The starting design is a nanobody (VHH) modelled against ubiquitin thioesterase OTU from Papaver, possibly just one domain of that protein.

Target sequence: MEGVDGIMVRRSVPSDHSCLFSAIGYVMDHDRNKATELRQVIVQKVASDPTKYTEAFLEVSNEEYCSWIQNSNTWGGAIELSILSEYYQKEIAAYHTDNVRCYVYGEDQKYTEMVLLIYDGRHYDALAISQAYGVSEEFDQTVFPVQEDKSIGRVHELALDLVNEEAR

Starting nanobody: QVQLQESGGGLVQAGGSLRLSCAASAAPGVTLNMGWYRQAPGKERAAAAAAWTGVLTYAADSVKGRFTISRDNAKNTVYLQMNSLKPEDTAVYYCAADGVLHPDTEYWGQGTQVTVSS

Computed backbone of the complex, before any changes:
């Protein structure tokens, strides 16, 4: 018998075009208000490395992409998660409720910590372990150690249980 | 362009085992999420098992404990070990994959028949 001391909870962020960045800000910095800052992180990384971030990779020119992602009405996605994984030096796992799939960013970089997001095909929210329902968010655990076997232990099963409940 | 090569299907008696494999032809270093889906006659296709990393896996409740998914990331190959097979496991099994950076583009195999006789 193996117990996890806590429950997996979904922590909502504002339902707008910056939700990916708000959710990342919460799990990484405990701050839902990082979207403008994180969009700039993306721009700086992409603009500074045009040999990686080519038109073939971005589907538009590097300059056009940078202009596009700065706009607060622009949705973030997989490219942004991969860049933010490198920026924070942590793996990011996005658990999708619509097809019960998990996408892991930064897996091959040997990072030792992982953060978890939930995504329903439109909106990103954060995932955390809380001691119990009703406990303050300030006590959330949002960063999880990645073991030598690359697992996060029982945390993965708790995340899947929540995803399966949300998909119903 | 990603192509999926499935193998290992066939006819087996109830209680028996089969091992399916699916190799993805993709450029070296391309990271794919890979999994197995199945479609029984008259039913919708449903997920059976998936591997997102080498150790982050999923198995549907109906097969949990009997099916084990594993993968060889260096070869972009996923395996489905199916034990204690039941007639209700009879279905066409499909390998599917998508890219972590481009999850909207899914690739599917042609399917392999698994038939479990009583």
């Amino acid at each position: 018998m193996e117990g996890v001391d806590g429950i997996m909870v979904r922590r909502s962020v504002p339902s707008d075009h910056s939700c990916l960045f708000s959710a990342i800000g919460y799990v990484m910095d405990h701050d839902r208000n990082k979207a403008t800052e994180l969009r700039q992180v993306i721009v700086q990384k992409v603009a500074s490395d045009p040999t990686k971030y080519t038109e073939a990779f971005l589907e538009v020119s590097n300059e056009e992409y940078c202009s596009w992602i700065q706009n607060s009405n622009t949705w973030g996605g997989a490219i942004e998660l991969s860049i933010l994984s490198e920026y924070y030096q942590k793996e990011i796992a996005a658990y999708h409720t619509d097809n019960v799939r998990c996408y892991v960013y930064g897996e091959d970089q040997k990072y030792t910590e992982m953060v978890l997001l939930i995504y329903d095909g439109r909106h990103y929210d954060a995932l955390a372990i809380s001691q119990a329902y009703g406990v303050s968010e300030e006590f959330d655990q949002t960063v999880f150690p990645v073991q030598e076997d690359k697992s996060i232990g029982r945390v993965h099963e708790l995340a899947l249980d929540l995803v399966n409940e949300e998909a119903r | 362009q990603v192509q999926l090569q499935e193998s290992g299907g066939g006819l087996v008696q109830a209680g028996g085992s089969l091992r399916l494999s699916c190799a993805a032809s993709a450029a070296p270093g391309v990271t794919l999420n890979m999994g197995w889906y199945r479609q029984a006659p008259g039913k919708e296709r449903a997920a059976a098992a998936a591997a997102w990393t080498g150790v982050l896996t999923y198995a549907a409740d109906s097969v949990k404990g009997r099916f084990t998914i594993s993968r060889d990331n260096a070869k972009n190959t996923v395996y489905l070990q199916m034990n204690s097979l039941k007639p209700e496991d009879t279905a066409v099994y499909y390998c599917a994959a998508d890219g972590v950076l481009h999850p909207d583009t899914e690739y599917w195999g042609q399917g392999t028949q698994v038939t479990v006789s009583s």

Residues are numbered sequentially along each chain, with no antibody scheme. The nanobody sits across a target strand running from Val100 to Tyr105. Its CDR2 lies between this strand and the helix carrying the target's His156, while CDR3 covers the target's Tyr103 and reaches Phe57. The binder's Tyr37, Asp98 and Glu106 converge on the target's Arg101. All structures and binding effects here, however plausible, are computed rather than measured.

## Mutant 1

What happens with W52V/V55W/V100F? Computed binding goes down sharply, and the mutant cannot be placed reliably. In the starting design, the binder's Trp52 spans the target's strand and helix, Val55 touches the target's Lys150 and Ser151, and the binder's Val100 lies against the target's Tyr105. Losing the broad tryptophan ring is a plausible cause, but the mutations are not separated.

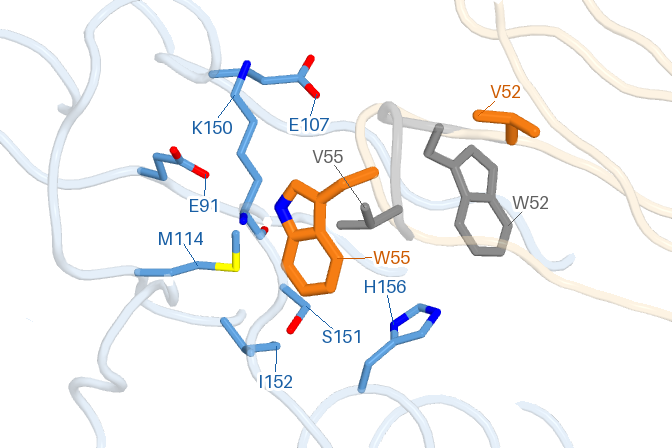
V55W and W52V laid onto the earlier pose near the target's Lys150, Ser151 and His156, with old side chains gray, new ones orange and target residues blue. These views use one predicted model apiece and draw its polar contacts as dashes; some don't hold up in repeat predictions, and the text doesn't count them.

## Mutant 2

Can the binder take T57M? The mutation is predicted to be very harmful. The binder's Thr57 hydrogen-bonds to the target's His156 through its backbone, which methionine could also offer, yet no dependable pose emerges. Threonine may help hold this stretch of backbone in shape.

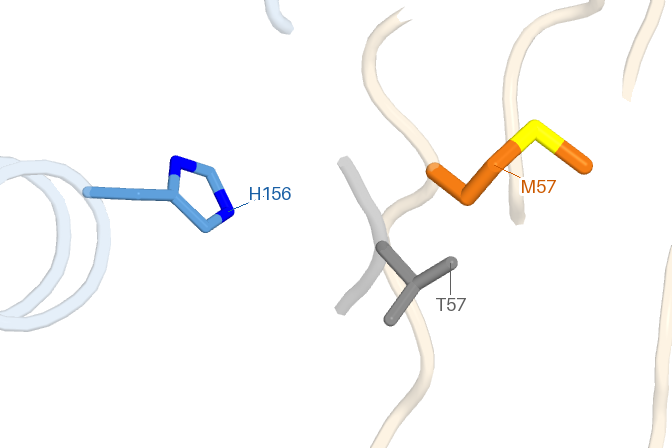
T57M beside the target's His156.

## Mutant 3

How does L56Y fare? Computed binding goes down. The binder's Leu56 rests against the target's Met114 and His156, and with tyrosine the docking becomes uncertain. A compact aliphatic side chain may suit this spot better than a long aromatic one.

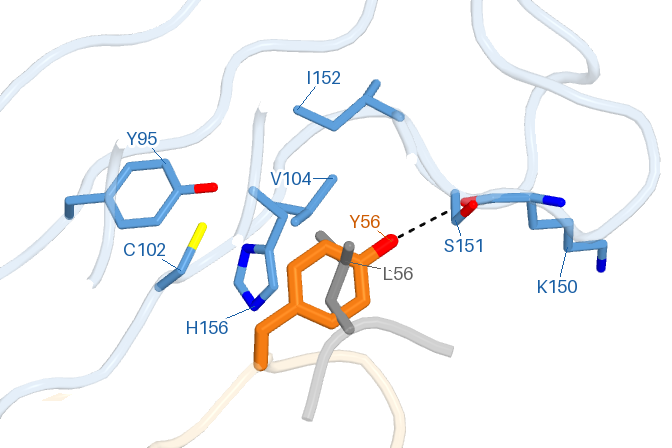
L56Y among the target's Val104, Ile152 and His156.

## Mutant 4

What comes of T53A/T57N/L101W? The combination is predicted to be very harmful. It replaces the binder residues touching the target's Val104 and Glu107 (Thr53), His156 (Thr57) and Phe57 (Leu101). With no trustworthy pose, the loss cannot be assigned, although position 57 has already proved sensitive.

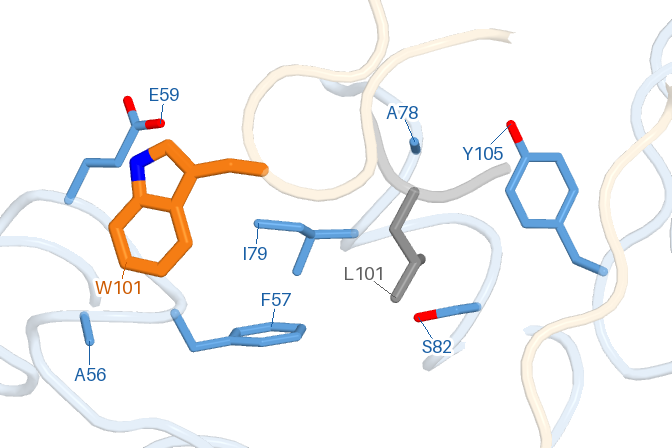
L101W laid onto the earlier pose near the target's Phe57, Ala78 and Tyr105.

## Mutant 5

Does the interface accept Y58F/D98H/P103F? Computed binding drops steeply, leaving the pose unresolved. The binder's Tyr58 touches the target's Val100, and its Pro103 touches the target's Tyr103. Its Asp98 makes a salt bridge to the target's Arg101 and a hydrogen bond to that same tyrosine. Histidine lacks the negative charge, a likely cost, though replacing proline could also reshape CDR3.

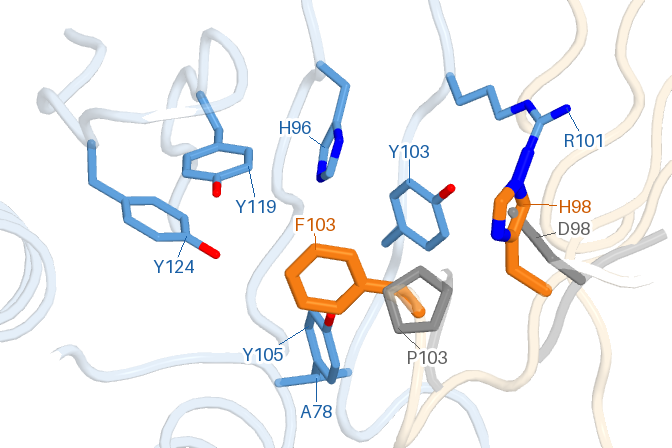
D98H and P103F near the target's His96, Arg101 and Tyr103.

## Mutant 6

What about T57D? This mutation is predicted to be very harmful, with no reliable placement. A short acid serves the binder no better than methionine opposite the target's His156. The backbone contact does not explain the preference, but threonine's branched shape and hydroxyl may together support the local fold.

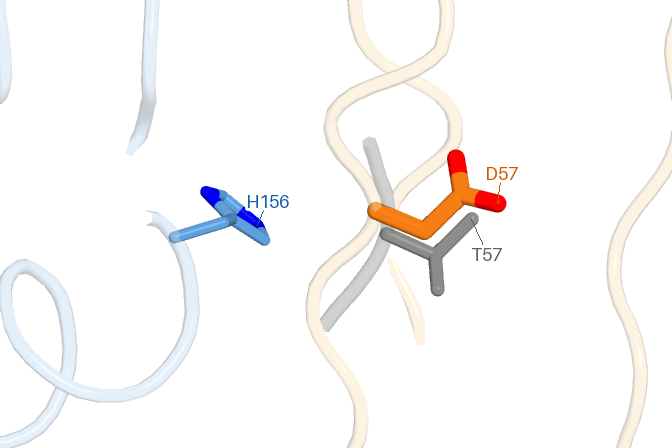
T57D beside the target's His156.

## Mutant 7

What does L101S do? Computed binding goes down a long way, and the docking is uncertain. The binder's Leu101 leans on the target's Phe57, and serine is too short and polar to offer similar cover. Because the mutation stands alone, it suggests that this hydrophobic contact is an important anchor.

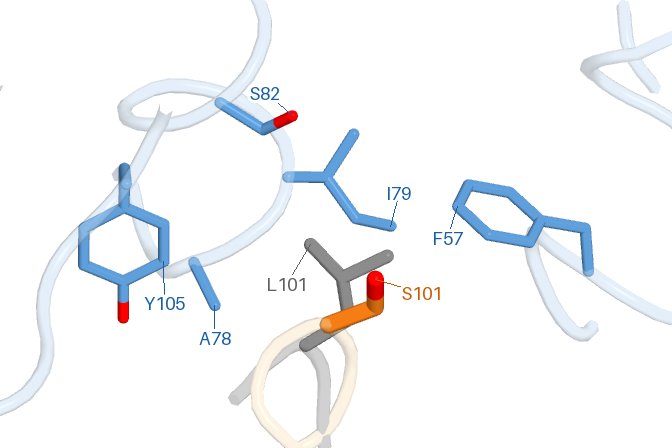
L101S near the target's Phe57, Ala78 and Ile79.

## Mutant 8

Where does L56P/T57I/E106A lead? It is predicted to be very harmful and yields no credible pose. The binder's Leu56 and Thr57 both meet the target's His156, and proline restricts the backbone right there. Alanine also removes the charge that pairs the binder's Glu106 with the target's Arg101. Any of these could contribute.

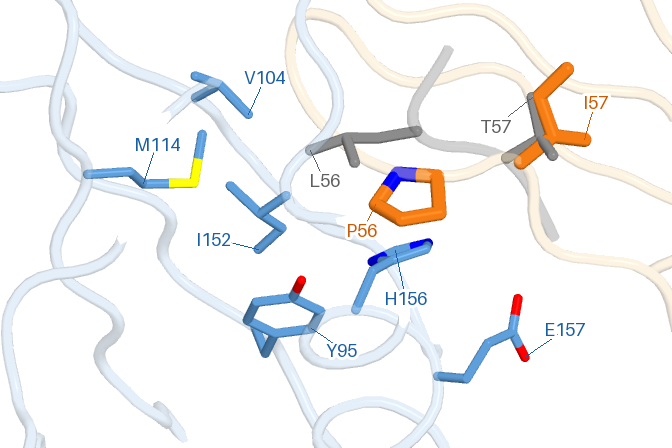
L56P and T57I laid onto the earlier pose near the target's Met114, Ile152 and His156.

## Mutant 9

Can the binder accommodate W52K? Computed binding falls sharply, with no settled pose. The binder's Trp52 covers the target's Val100, Arg101, Cys102, His156 and Leu160. Lysine is narrow and flexible and would bring a positive charge near that arginine, so both shape and charge probably count against it.

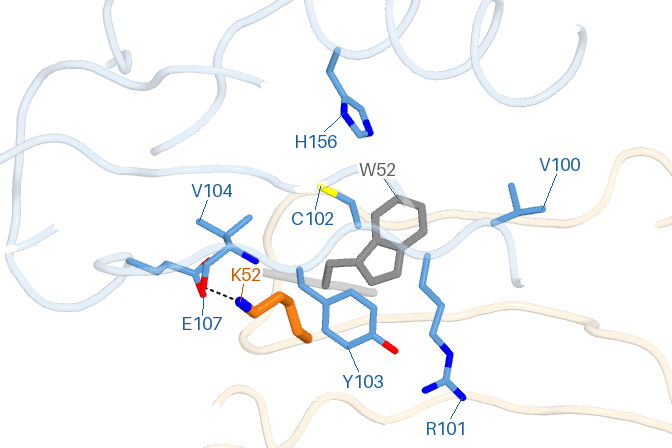
W52K near the target's Val100, Arg101, Cys102 and His156.

## Mutant 10

What is the effect of T31K/T53S/H102Y? Computed binding goes up, and this mutant becomes the running best. The binder's Thr31 only grazes the target's Glu107, whereas Lys31 forms a salt bridge with the target's Asp108. Ser53 keeps contact with the target's Val104 but gives up Glu107. Where His102 only brushes the target's Phe57, Tyr102 hydrogen-bonds to its backbone and lies against Glu59.

The binder's Lys64 loses its salt bridge to the target's Glu157. The new polar contacts may outweigh that loss, but no single mutation can take the credit.

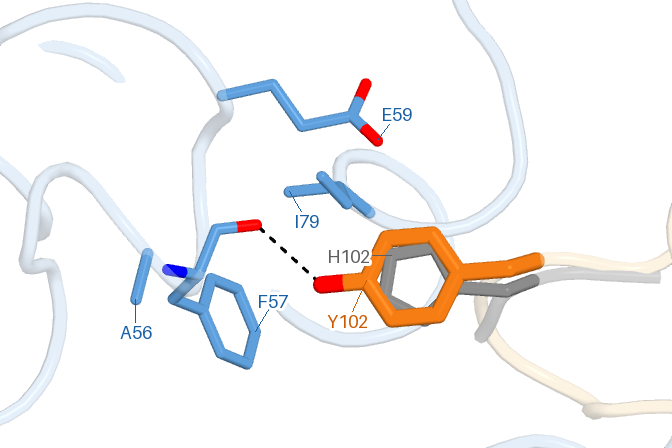
H102Y near the target's Phe57 and Glu59.

## Mutant 11

How does the running best respond to V100I/Y102S/E106D? The set is predicted to be helpful and is carried forward. The binder's Ile100 keeps the backbone hydrogen bond and side-chain contact with the target's Tyr105, and now reaches Tyr103 too. The shorter Asp106 preserves the salt bridge to the target's Arg101, and Leu101 gains contact with the target's Ala78.

Ser102 has no lasting contact, so the tyrosine's interactions appear dispensable in this setting. Closer hydrophobic packing by CDR3 may account for the gain.

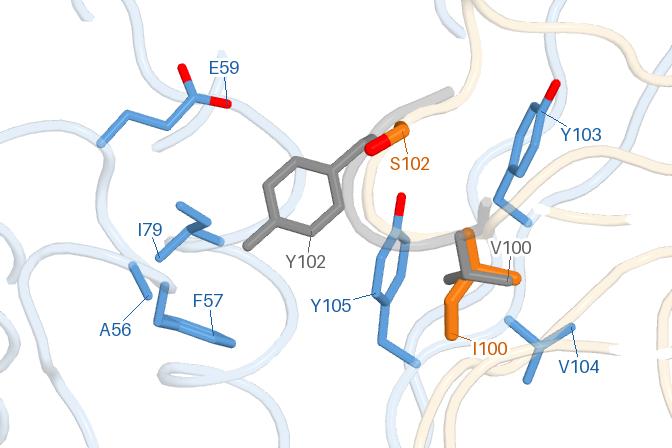
V100I and Y102S near the target's Phe57, Glu59, Tyr103 and Tyr105.

## Mutant 12

What follows from W52F/L56Y/P103Y? Computed binding goes down sharply. The binder's Phe52 keeps the target's Arg101, Cys102 and His156 but loses Val100 and Leu160. Tyr56 adds the target's Val104 and Ser151, while the binder's new Tyr103 reaches the target's Ala78 and His96 and hydrogen-bonds to Tyr124.

Extra contacts do not guarantee a better prediction. The smaller ring at 52 may be costly, and L56Y is already predicted to be harmful alone.

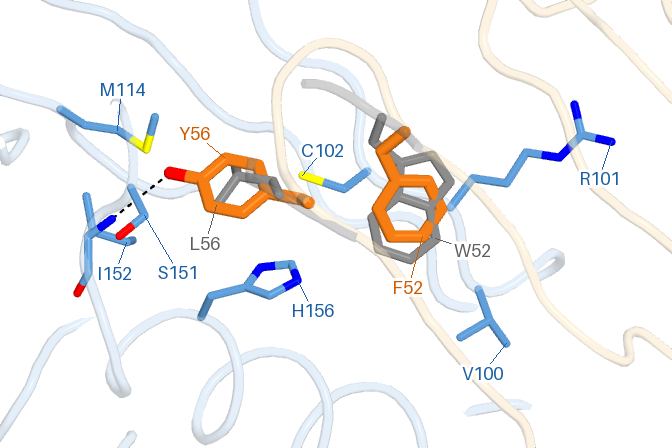
L56Y and W52F near the target's Arg101, Cys102, Met114 and His156.

## Mutant 13

Does G99N make a difference? Computed binding goes up, giving a new running best. The binder's Gly99 scarcely meets the target's Tyr103, and asparagine makes no steady contact, so direct interactions do not explain the gain. The binder's Pro103 now reaches the target's Ala78, which hints that replacing a flexible glycine adjusts the loop.

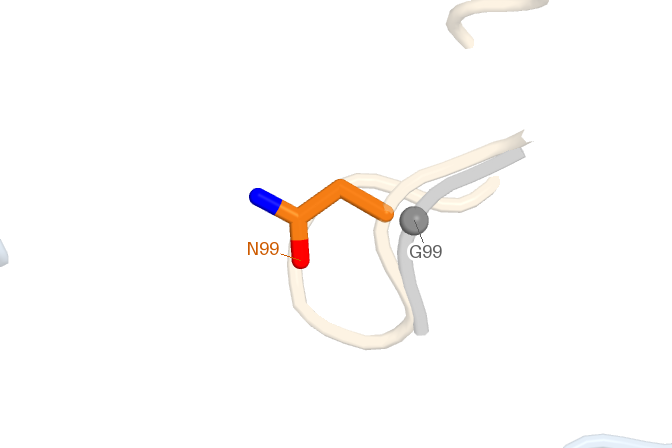
G99N, with no target residue close enough to be drawn.

## Mutant 14

What does N33W bring? It is predicted to be harmless, with computed binding about level, and is not kept. The binder's Asn33 hydrogen-bonds to the backbone of the target's Cys102 and touches Tyr103. Tryptophan gives up that bond but lies against both Arg101 and Tyr103, while the binder's Trp52 gains the target's Tyr95. The added packing seems to offset the lost bond.

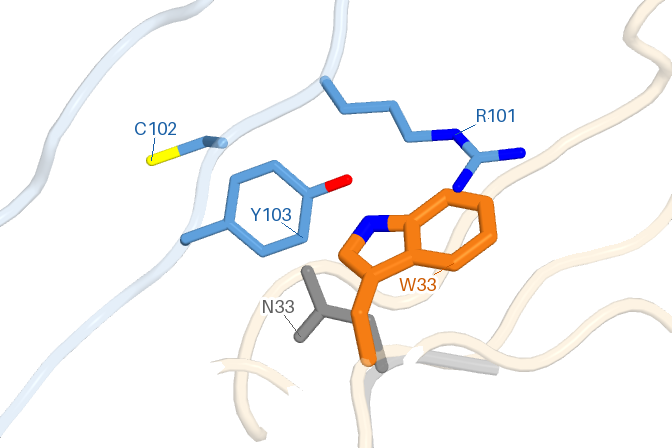
N33W beside the target's Arg101, Cys102 and Tyr103.

## Mutant 15

How does W52Q/G54H/L56S turn out? It is predicted to be very harmful. The binder's Gln52 hydrogen-bonds to the backbone of the target's Val100 and Cys102 but leaves His156 and Leu160. His54 keeps glycine's backbone bond to the target's Glu107 and adds bonds to Glu91, Glu107 and Lys150. Ser56 swaps leucine's packing for a hydrogen bond to the target's His156, and the binder's Thr57 loses its own bond there.

Hydrogen bonds must compete with water, so they may be poor compensation for the lost hydrophobic cover.

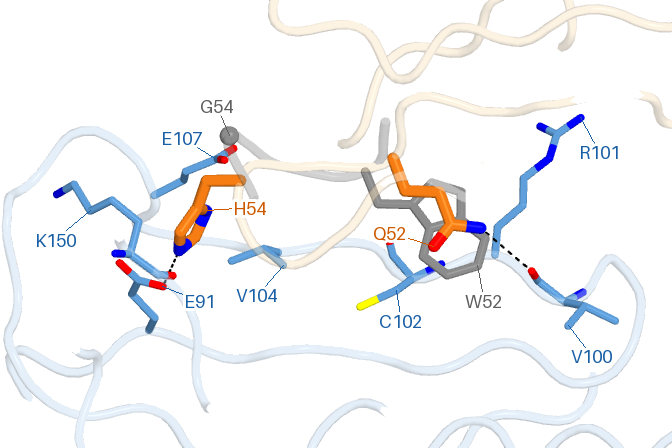
W52Q and G54H near the target's Glu91, Val100, Cys102, Glu107 and Lys150.

## Mutant 16

What happens with D98T/L101K/D106Q? Computed binding goes down heavily, and no pose can be trusted. The binder loses both acids that pair with the target's Arg101, and a charged lysine replaces the leucine against the target's Phe57 and Ala78. Either change looks costly, but their shares are unknown.

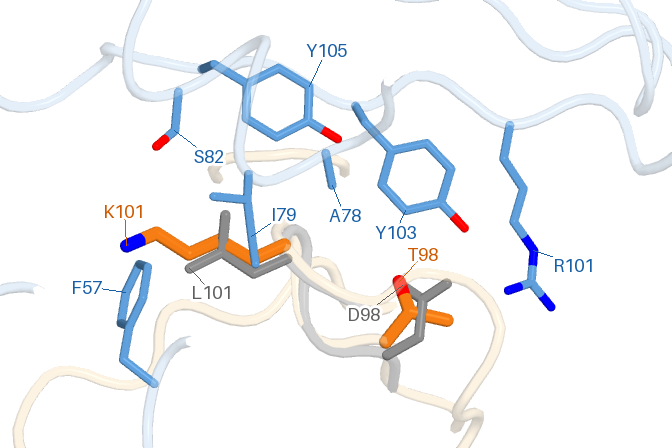
L101K and D98T laid onto the earlier pose near the target's Phe57, Ala78, Arg101 and Tyr103.

## Mutant 17

What is the result of V55G? The mutation is predicted to be helpful and is kept. The binder's Val55 rests on the target's Lys150 and Ser151, whereas glycine only skims Glu107 and Lys150. Nearby, the binder's Ser53 gains a hydrogen bond to the backbone of the target's Val104, and Leu56 shifts from Met114 to that valine. Farther off, the binder's Asp104 gains a bond to the target's Asn99. Glycine's freedom may let CDR2 settle against the strand.

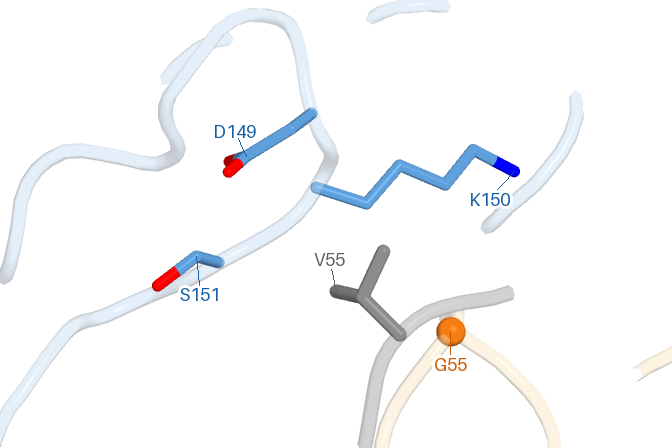
V55G near the target's Asp149, Lys150 and Ser151.

## The resulting design

Mutant 17 is the best overall, carrying T31K/T53S/V55G/G99N/V100I/H102S/E106D. Its computed binding is far above that of the starting design, and its interface is predicted with confidence.

Final nanobody: QVQLQESGGGLVQAGGSLRLSCAASAAPGVKLNMGWYRQAPGKERAAAAAAWSGGLTYAADSVKGRFTISRDNAKNTVYLQMNSLKPEDTAVYYCAADNILSPDTDYWGQGTQVTVSS

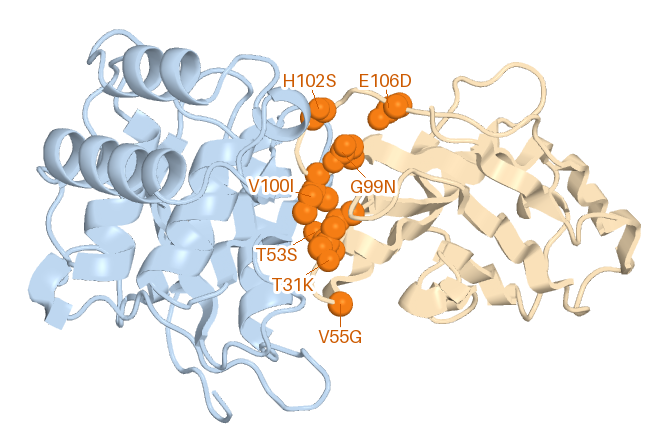
The whole final complex, with the target pale blue, the binder pale orange and side chains that differ from the start as orange spheres.

## What this target wants

The predictions favor hydrophobic cover on both sides of the target's strand. On one side, the binder's Trp52 bridges to the His156 helix, supported by leucine at 56 and threonine at 57. On the other, Leu101 covers the target's Phe57 and Ala78, with Ile100 against the target's Tyr103 and Tyr105.

They also favor acids at binder positions 98 and 106 facing the target's Arg101, and lysine at 31 facing the target's Asp108, though none of these is tested alone. Glycine at 55 and asparagine at 99 each improve computed binding, apparently by adjusting the loops, while position 33 accepts asparagine or tryptophan.

The changes to avoid, by these predictions, are shrinking or charging the binder's Trp52, replacing Thr57, putting tyrosine at 56 and making Leu101 polar. Added contacts elsewhere do not make up for disturbing these anchors in any mutant tried.